Student: A phenylalanine sits among the helical residues of this site, with acidic and greasy side chains nearby. The target is an acyl carrier protein from Rhodobacterales: MNKQELIDLSLERLQKFLGREVSEKDLDIGYDSLGADSMDMVVLAFDLEQHLGKPIAPEIFLEHETLRAALEDVIAR

The starting binder is a nanobody, numbered sequentially along its chain: QVQLVESGGGLVQPGRSLRLSCAASGYTISTKAMAWYRQAPGKQRELVASISTSGTTAYADSVKGRFTISRDNGKNTVYLQMNSLKPEDTAVYYCNVIFSDYWGQGTQVTVSS

Structure prediction before any mutation:
């Protein structure tokens, strides 16, 4: 799974959390401003783990303020 | 054909325990993140607990320390151990494959004196 595929999947999941349309610019909005809570981000981490086939510590998502920063960290590991 | 079947609900007094089971068929859950949700009458369905493919768990604040999610991949089953039950825990409990349309029909838990 490449970076863009990971981004696209994450945006699809974010849309389900929020119940509204999202776009790549939302990757740079802080979680509080998006309306996503820590349980949403943990669930996202668990979902991405199963798609990547490797462990993802949910703390990665909680340590960053934006989804883009978290996804770049996941990819770099 | 995917099927999730919850069981183990019932009527119990406050302070008691229940263990819910979610048996999956037509689907192998060992590679899937799983969750328990609950819905009380007139309220939105809420996430209660989740478990990753690697076994990492997370809980809603309202149940943390009282509920434990676990899985037995050999039995293709997910569990929710519910201790120190309160009237506020009264709801229909559903298991779900995270981010899927696969839901069970639910099992009723009623906590009442």
């Amino acid at each position: 799974m490449n970076k863009q595929e990971l981004i696209d999947l994450s945006l699809e999941r974010l849309q389900k959390f929020l119940g509204r349309e999202v776009s790549e610019k939302d990757l740079d909005i802080g979680y509080d401003s998006l309306g996503a809570d820590s349980m949403d981000m943990v669930v996202l981490a668990f979902d991405l783990e199963q798609h990547l086939g490797k462990p993802i510590a949910p703390e990665i998502f909680l340590e960053h303020e934006t989804l883009r920063a978290a996804l770049e960290d996941v990819i770099a590991r | 054909q995917v099927q999730l079947v919850e069981s183990g609900g019932g009527l119990v007094q406050p302070g008691r325990s229940l263990r819910l089971s979610c048996a999956a068929s037509g689907y192998t859950i060992s590679t899937k993140a799983m969750a328990w949700y609950r819905q009380a009458p007139g309220k939105q369905r809420e996430l209660v607990a989740s478990i990753s493919t690697s076994g990492t768990t997370a809980y809603a604040d309202s149940v943390k320390g009282r509920f434990t999610i676990s899985r037995d991949n050999g039995k293709n089953t997910v569990y929710l151990q519910m201790n120190s039950l309160k009237p506020e825990d009264t709801a229909v409990y559903y298991c779900n494959v995270i981010f899927s349309d696969y839901w069970g029909q639910g099992t009723q838990v009623t906590v009442s004196s």

Tutor: That is the target's Phe46. Every structure and outcome here is a computed prediction, untested by experiment. We compare each variant with the parent, the best design so far.

Student: In CDR2, the binder's Ser54 hydrogen-bonds to target Glu49 through backbone and side chain. How does p.Ser54Asn affect recognition?

Tutor: Predicted recognition suffers, and no reliable pose emerges. Asparagine can also donate hydrogen bonds, but may be too long for serine's geometry.

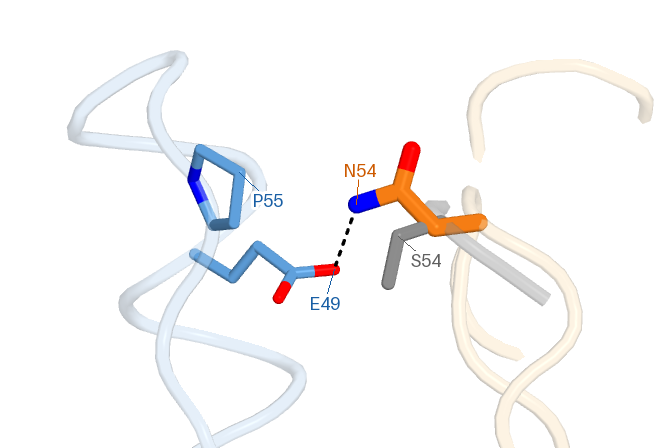
p.Ser54Asn near target Glu49 and Pro55, with the old side chain gray, the new one orange and target residues blue. In every panel, a dashed line is a polar contact in that particular model; the text counts only contacts that most of the models share.

Student: The binder's Ser52 touches target Phe46 and bonds to Glu49, Ala58 meets Met39, Val42 and Phe46, and CDR3's Phe99 lies against Arg13, Lys16, Phe17, Val43 and Asp47. Suppose we introduce p.Ser52Tyr, p.Ala58Glu and p.Phe99Leu?

Tutor: Predicted binding weakens sharply, with no dependable placement. Crowding or a charge against greasy residues could contribute, but no mutation is isolated.

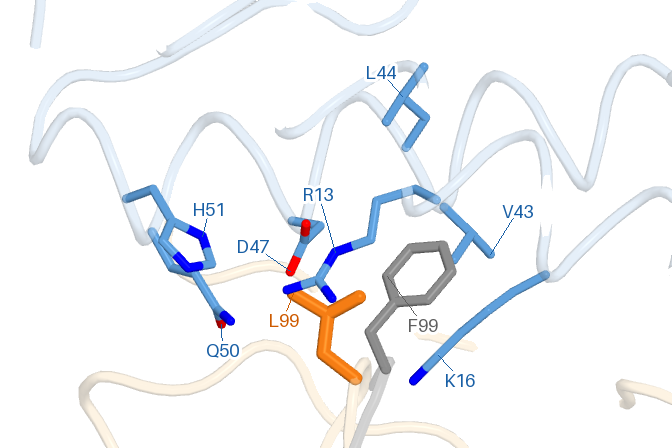
p.Phe99Leu overlaid on the parent's pose, near target Arg13, Lys16, Val43 and Asp47.

Student: The binder's Thr56 rests on target Phe46 and Pro58. Does p.Thr56Asn, with p.Ser52His and p.Phe99Asp, help or hurt?

Tutor: It is predicted to hurt badly, leaving the pose uncertain. Aspartate might repel target Asp47, though all these mutations alter contact residues.

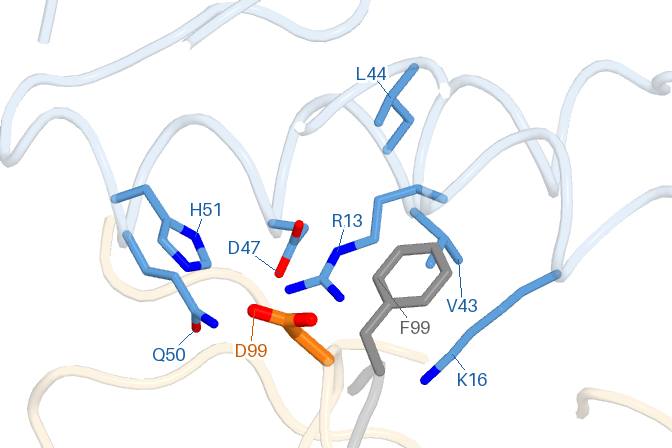
p.Phe99Asp overlaid on the parent's pose, near target Arg13, Lys16 and Asp47.

Student: Would p.Ser54Lys, replacing that serine bonded to target Glu49, be expected to raise or lower binding?

Tutor: Lower it greatly, the prediction says, with no credible pose. An opposite charge seems a poor substitute for a short, well-placed hydroxyl.

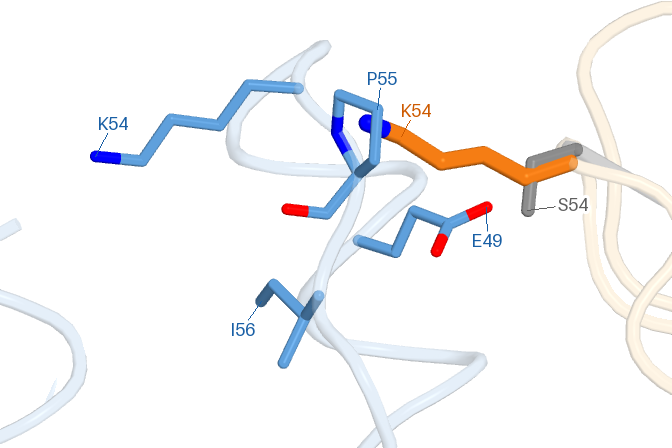
p.Ser54Lys overlaid on the parent's pose, near target Glu49, Lys54 and Pro55.

Student: The binder's Thr53 bonds to target Glu49 and touches Gln50. What does p.Thr53Met do to recognition?

Tutor: Predicted recognition improves, making this the parent. Methionine gives up the hydroxyl bond but lies along target Glu49, Gln50 and Gly53, probably covering more surface. The binder's Ile98 also gains target Phe46 and Asp47, and its Asp101 forms a salt bridge with target Lys16.

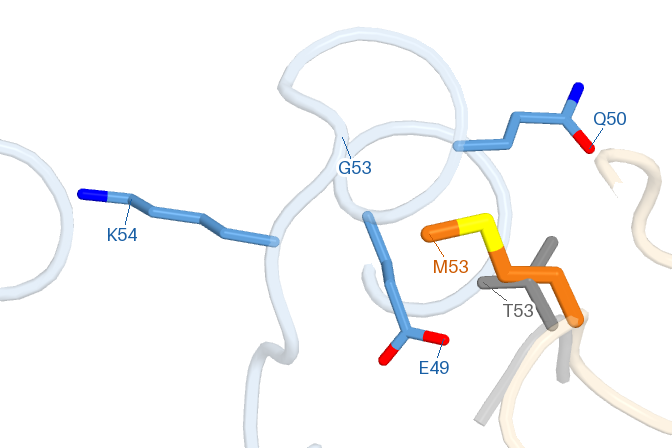
p.Thr53Met beside target Glu49, Gln50, Gly53 and Lys54.

Student: The binder's Ser50, in CDR2, touches target Phe46. What would happen with p.Ser50Met?

Tutor: Binding is predicted to improve, and we carry the mutation forward. Methionine reaches target Val42 and Val43 as well as Phe46, plausibly filling hydrophobic space that serine leaves empty. The binder's Met53 gains a backbone hydrogen bond to target Glu49, while Ala58 loses its packing against Phe46.

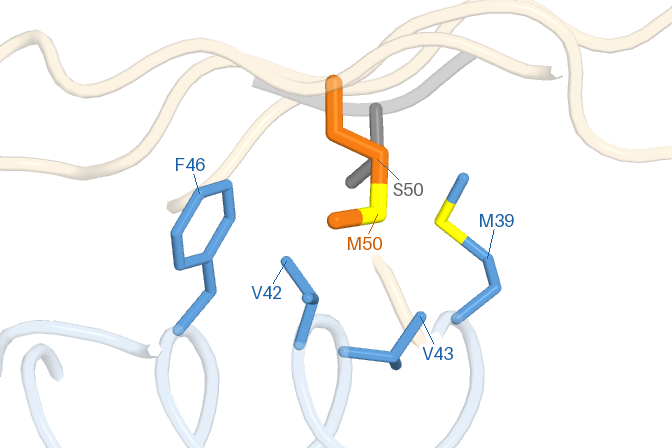
p.Ser50Met beside target Met39, Val42, Val43 and Phe46.

Student: The binder's Thr31, in CDR1, grazes target Gln50, Ser100 has no lasting contact, and Phe99 has its broad patch. Do p.Thr31Asn, p.Phe99Gly and p.Ser100Thr help or hurt?

Tutor: They hurt predicted binding. Asn31 and Thr100 stay peripheral, while Gly99 only brushes target Arg13 and Asp47. I suspect the missing ring, though this variant cannot separate the causes.

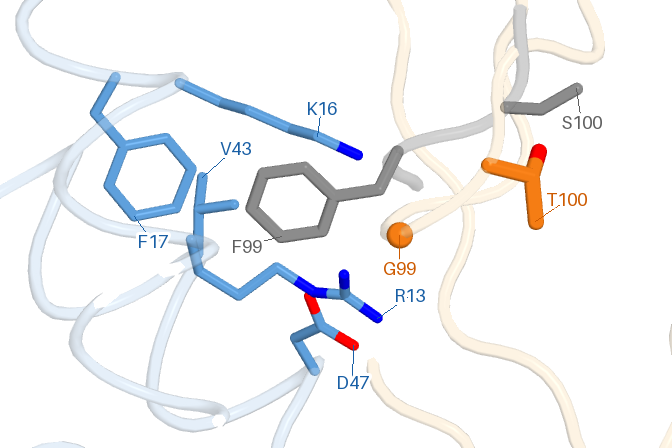
p.Phe99Gly and p.Ser100Thr, with target Arg13, Lys16, Phe17, Val43 and Asp47.

Student: Relative to the parent, would p.Thr56Ile, against target Phe46 and Pro58, be expected to raise or lower binding?

Tutor: Neither, most likely, so the parent stays. Isoleucine keeps those contacts and adds target Ala57, but the binder's Met53 loses Gln50. Either branched side chain seems to fit.

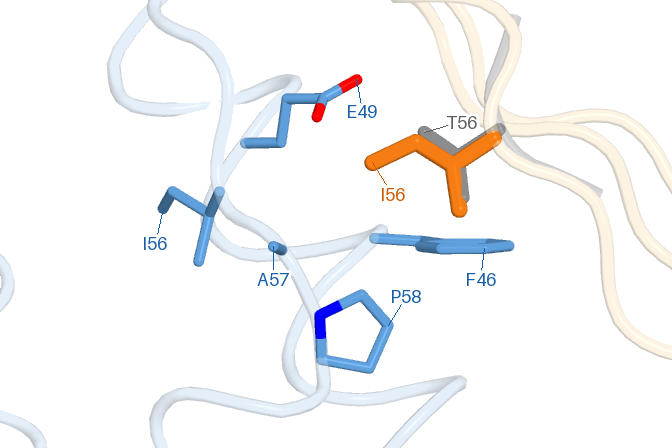
p.Thr56Ile beside target Phe46, Ala57 and Pro58.

Student: How is recognition affected by p.Phe99Gly alone, removing the ring from the target's Arg13 and Phe17 patch?

Tutor: It suffers in the prediction. Gly99 makes a backbone hydrogen bond to target Arg13, and the binder's Ile98 makes one to Gln50, but these apparently cannot replace the ring's packing.

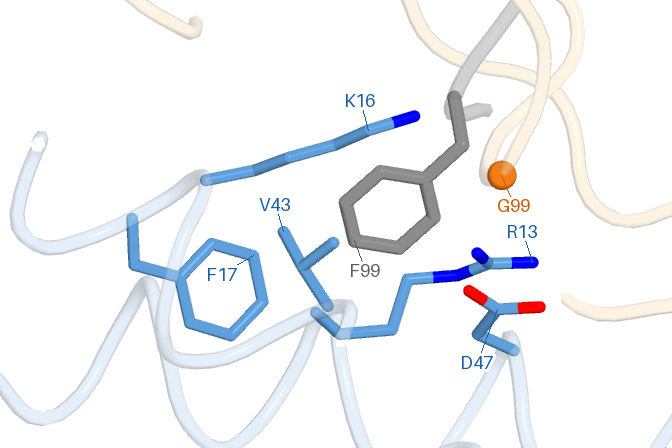
p.Phe99Gly beside target Arg13, Lys16, Phe17, Val43 and Asp47.

Student: In CDR1, the binder's Ala33 sits on target Phe46 and makes a backbone hydrogen bond to Gln50. Suppose we introduce p.Ala33Leu?

Tutor: Binding is expected to weaken severely, and no convincing complex forms. Leucine suits an aromatic neighbour chemically, so I infer there is too little room.

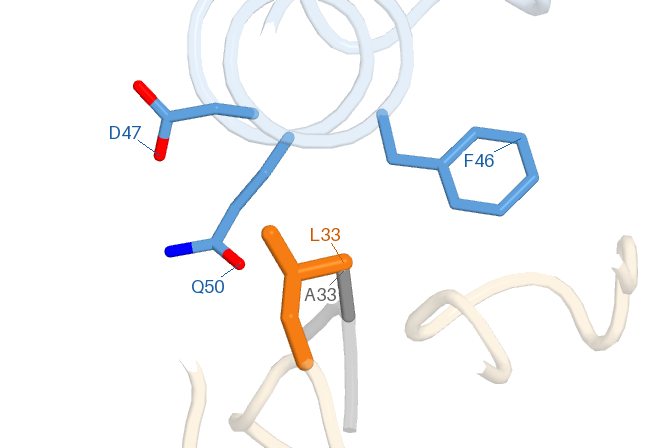
p.Ala33Leu near target Phe46, Asp47 and Gln50.

Student: Does p.Phe99Trp help or hurt, where phenylalanine spans target Arg13, Lys16, Phe17, Val43 and Asp47?

Tutor: It is expected to hurt. Tryptophan touches the same residues, so the contacts don't explain it. Perhaps the larger ring fits less comfortably.

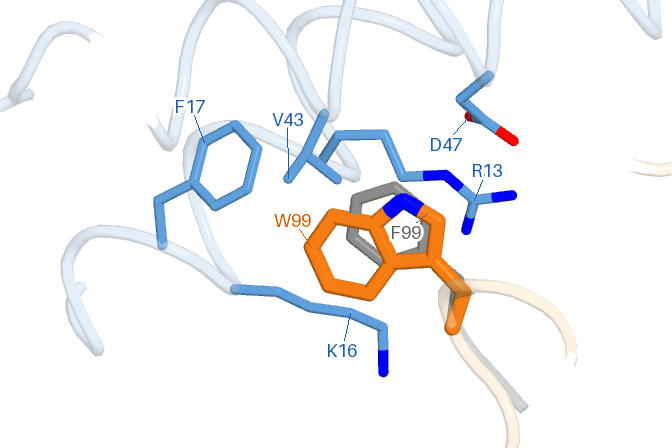
p.Phe99Trp beside target Arg13, Lys16, Phe17, Val43 and Asp47.

Student: The binder's Met53 lies along target Glu49, Gln50 and Gly53. Would p.Met53Thr be predicted to raise or lower binding alongside p.Thr31Asn, at the edge, and p.Phe99Gly, in the ring's patch?

Tutor: Lower it, most likely. Thr53 regains its side-chain bond to target Glu49 but loses Gly53, Asn31 only skims Gln50, and Gly99 loses the packing. That fits the separate predictions favoring Met53 and Phe99.

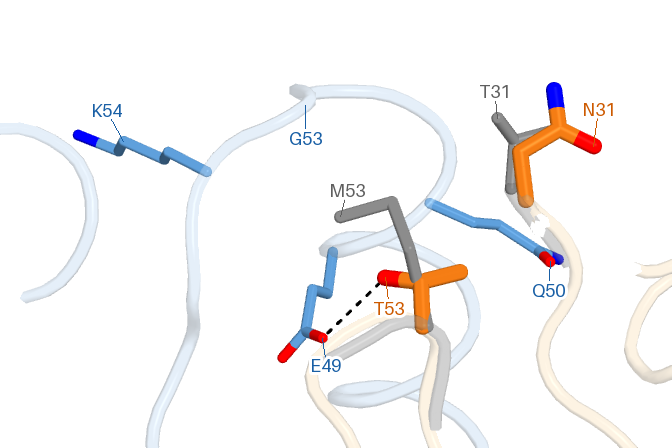
p.Met53Thr and p.Thr31Asn, with target Glu49, Gln50, Gly53 and Lys54.

Student: The binder's Ala33 and Thr56 both touch target Phe46, and Phe99 touches Phe17. What do p.Ala33Asp, p.Thr56Phe and p.Phe99Ser do to recognition?

Tutor: Predicted recognition suffers greatly, with no trustworthy pose. A charge beside target Phe46, added bulk and the lost CDR3 ring could each contribute.

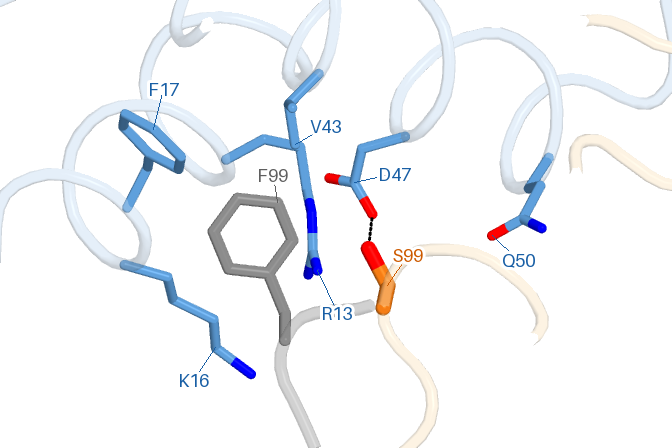
p.Phe99Ser near target Arg13, Lys16, Phe17 and Asp47.

Student: Suppose p.Ser52Phe replaces the serine that touches target Phe46 and bonds to Glu49?

Tutor: Modelled binding falls steeply. The ring touches target Val42, Ala45, Phe46, Glu49 and Pro58, but the hydroxyl bond is gone. The binder's Ser54 also loses its backbone bond to Glu49, and framework Leu47 leaves target Met39. Added contacts seem to come at the cost of displacing existing ones.

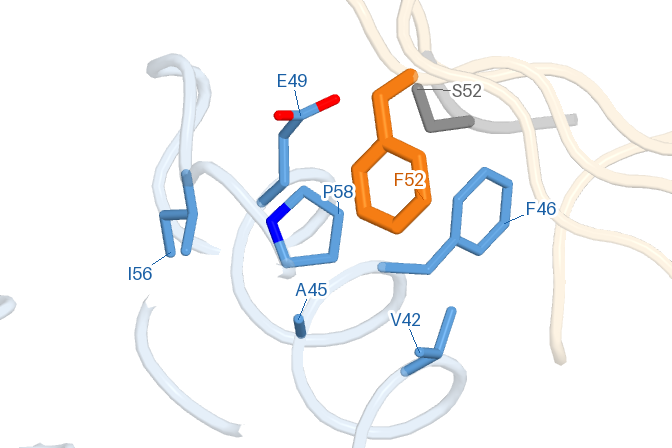
p.Ser52Phe beside target Val42, Ala45, Phe46, Glu49 and Pro58.

Student: The binder's Ile51 only grazes target Phe46, Ala33 rests on it, and Phe99 meets Phe17. Do p.Ala33Gln, p.Ile51Trp and p.Phe99Trp help or hurt?

Tutor: They hurt heavily in the prediction, and the pose is unresolved. All add bulk. Trp99 alone costs less, so the others probably contribute.

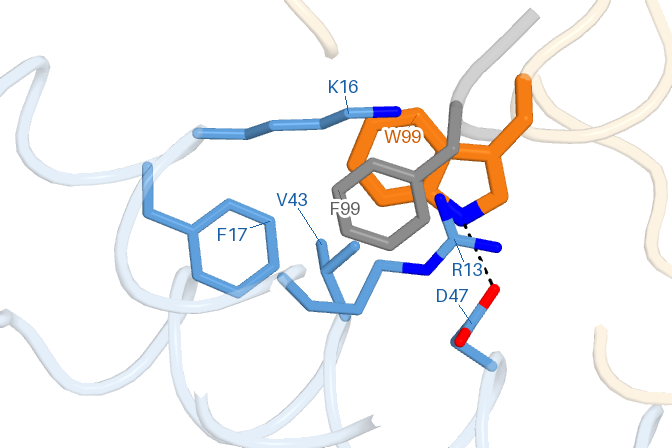
p.Phe99Trp near target Arg13, Lys16, Phe17, Val43 and Asp47.

Student: Would p.Met53Asn, beside target Glu49, Gln50 and Gly53, be expected to raise or lower binding?

Tutor: Lower it drastically, most likely, with no firm pose. Threonine is tolerated here, so polarity alone isn't the explanation. Asparagine may offer neither methionine's reach nor threonine's bonding geometry.

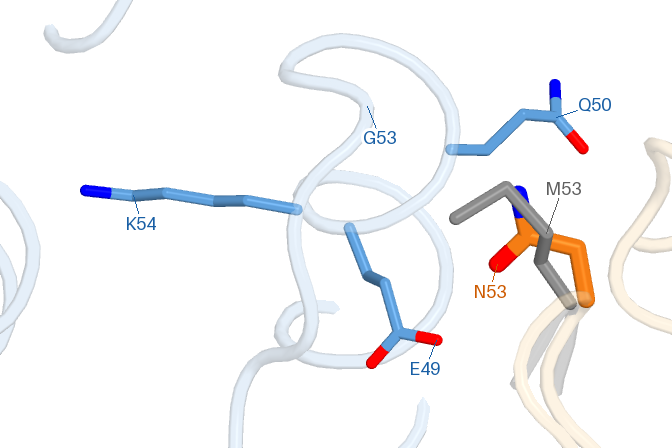
p.Met53Asn near target Glu49, Gln50, Gly53 and Lys54.

Student: The binder's Ala58 now just brushes target Val42 and Phe46, Tyr59 brushes Met39, and Phe99 keeps its patch. How do p.Ala58Phe, p.Tyr59Phe and p.Phe99Pro affect recognition?

Tutor: Predicted recognition suffers badly. Phe58 meets target Met39, Val42, Phe46, Pro58 and Leu62, but Phe59 has no stable contact and Pro99 keeps only Asp47. The binder's Met53 also loses target Glu49 and Gly53, suggesting a shifted fit that I cannot pin on one mutation.

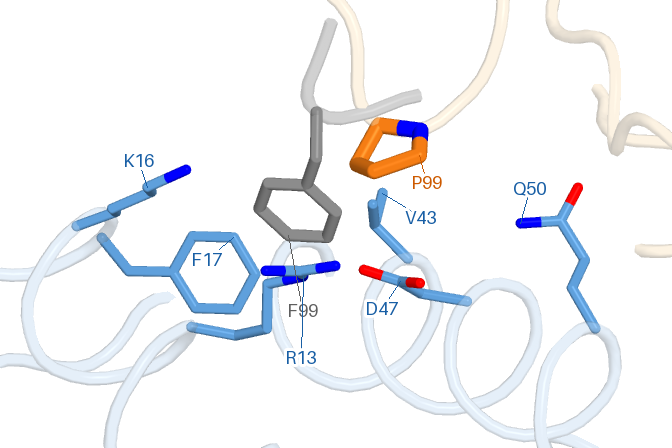
p.Phe99Pro near target Arg13, Lys16, Phe17, Val43 and Asp47.

Student: Suppose p.Tyr59Ser replaces that tyrosine at the edge of target Met39?

Tutor: Little change in binding is predicted, and we keep the parent. Serine makes the same glancing contact, so the ring seems to add little.

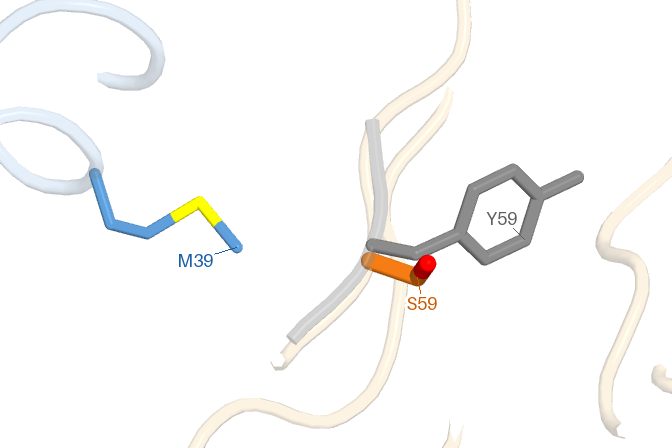
p.Tyr59Ser near target Met39.

Student: The binder's Thr56 touches target Phe46 and Pro58, Thr57 skims Phe46, and Ser100 has no regular partner. Do p.Thr56Ile, p.Thr57Tyr and p.Ser100Gly help or hurt?

Tutor: They help predicted binding and are retained. Ile56 keeps the same partners, while Tyr57 and Gly100 make no sustained contact. The binder's Met53 trades target Gln50 for Lys54, and Ala58 regains Phe46. Ile56 alone changes little, so the combination may adjust the loops, but the contacts don't settle the cause.

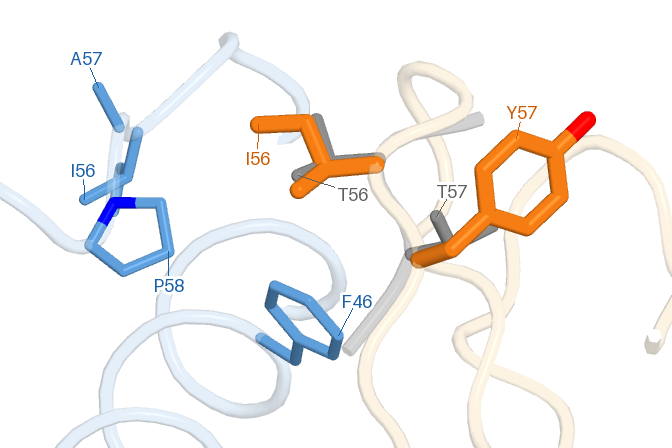
p.Thr56Ile and p.Thr57Tyr, with target Phe46, Ile56, Ala57 and Pro58.

Student: Which design is best overall?

Tutor: That one, carrying p.Ser50Met, p.Thr53Met, p.Thr56Ile, p.Thr57Tyr and p.Ser100Gly. It is predicted to bind far better than the start, with a confidently modelled interface: QVQLVESGGGLVQPGRSLRLSCAASGYTISTKAMAWYRQAPGKQRELVAMISMSGIYAYADSVKGRFTISRDNGKNTVYLQMNSLKPEDTAVYYCNVIFGDYWGQGTQVTVSS

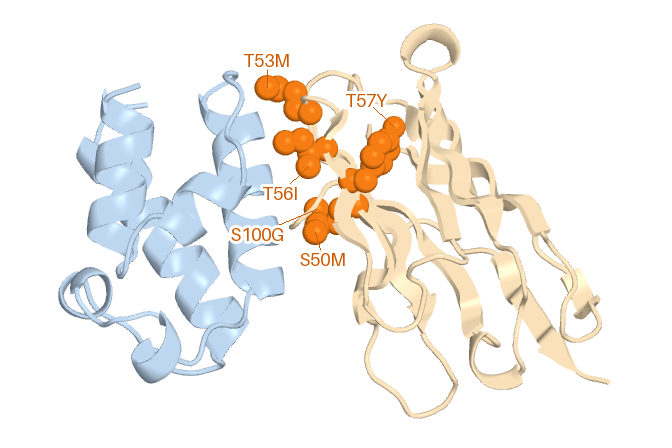
The final complex, with the target pale blue, the binder pale orange and side chains that differ from the start as orange spheres.

Student: So what does this target want from a binder?

Tutor: The predictions favor surrounding target Phe46 with side chains sized to the space: small Ala33, flexible Met50 reaching toward Val43, and isoleucine or threonine at binder position 56. The binder's Ala58 and Ile98 complete that packing, while Leu47 covers target Met39.

At target Glu49, they favor the short hydroxyls of the binder's Ser52 and Ser54, with Met53 lying alongside. On the patch formed by target Arg13, Lys16, Phe17, Val43 and Asp47, they prefer phenylalanine at binder position 99 to glycine or tryptophan.

They argue against bulk at binder positions 33 and 52, longer side chains at 54, asparagine at 53, and giving up the Phe99 ring.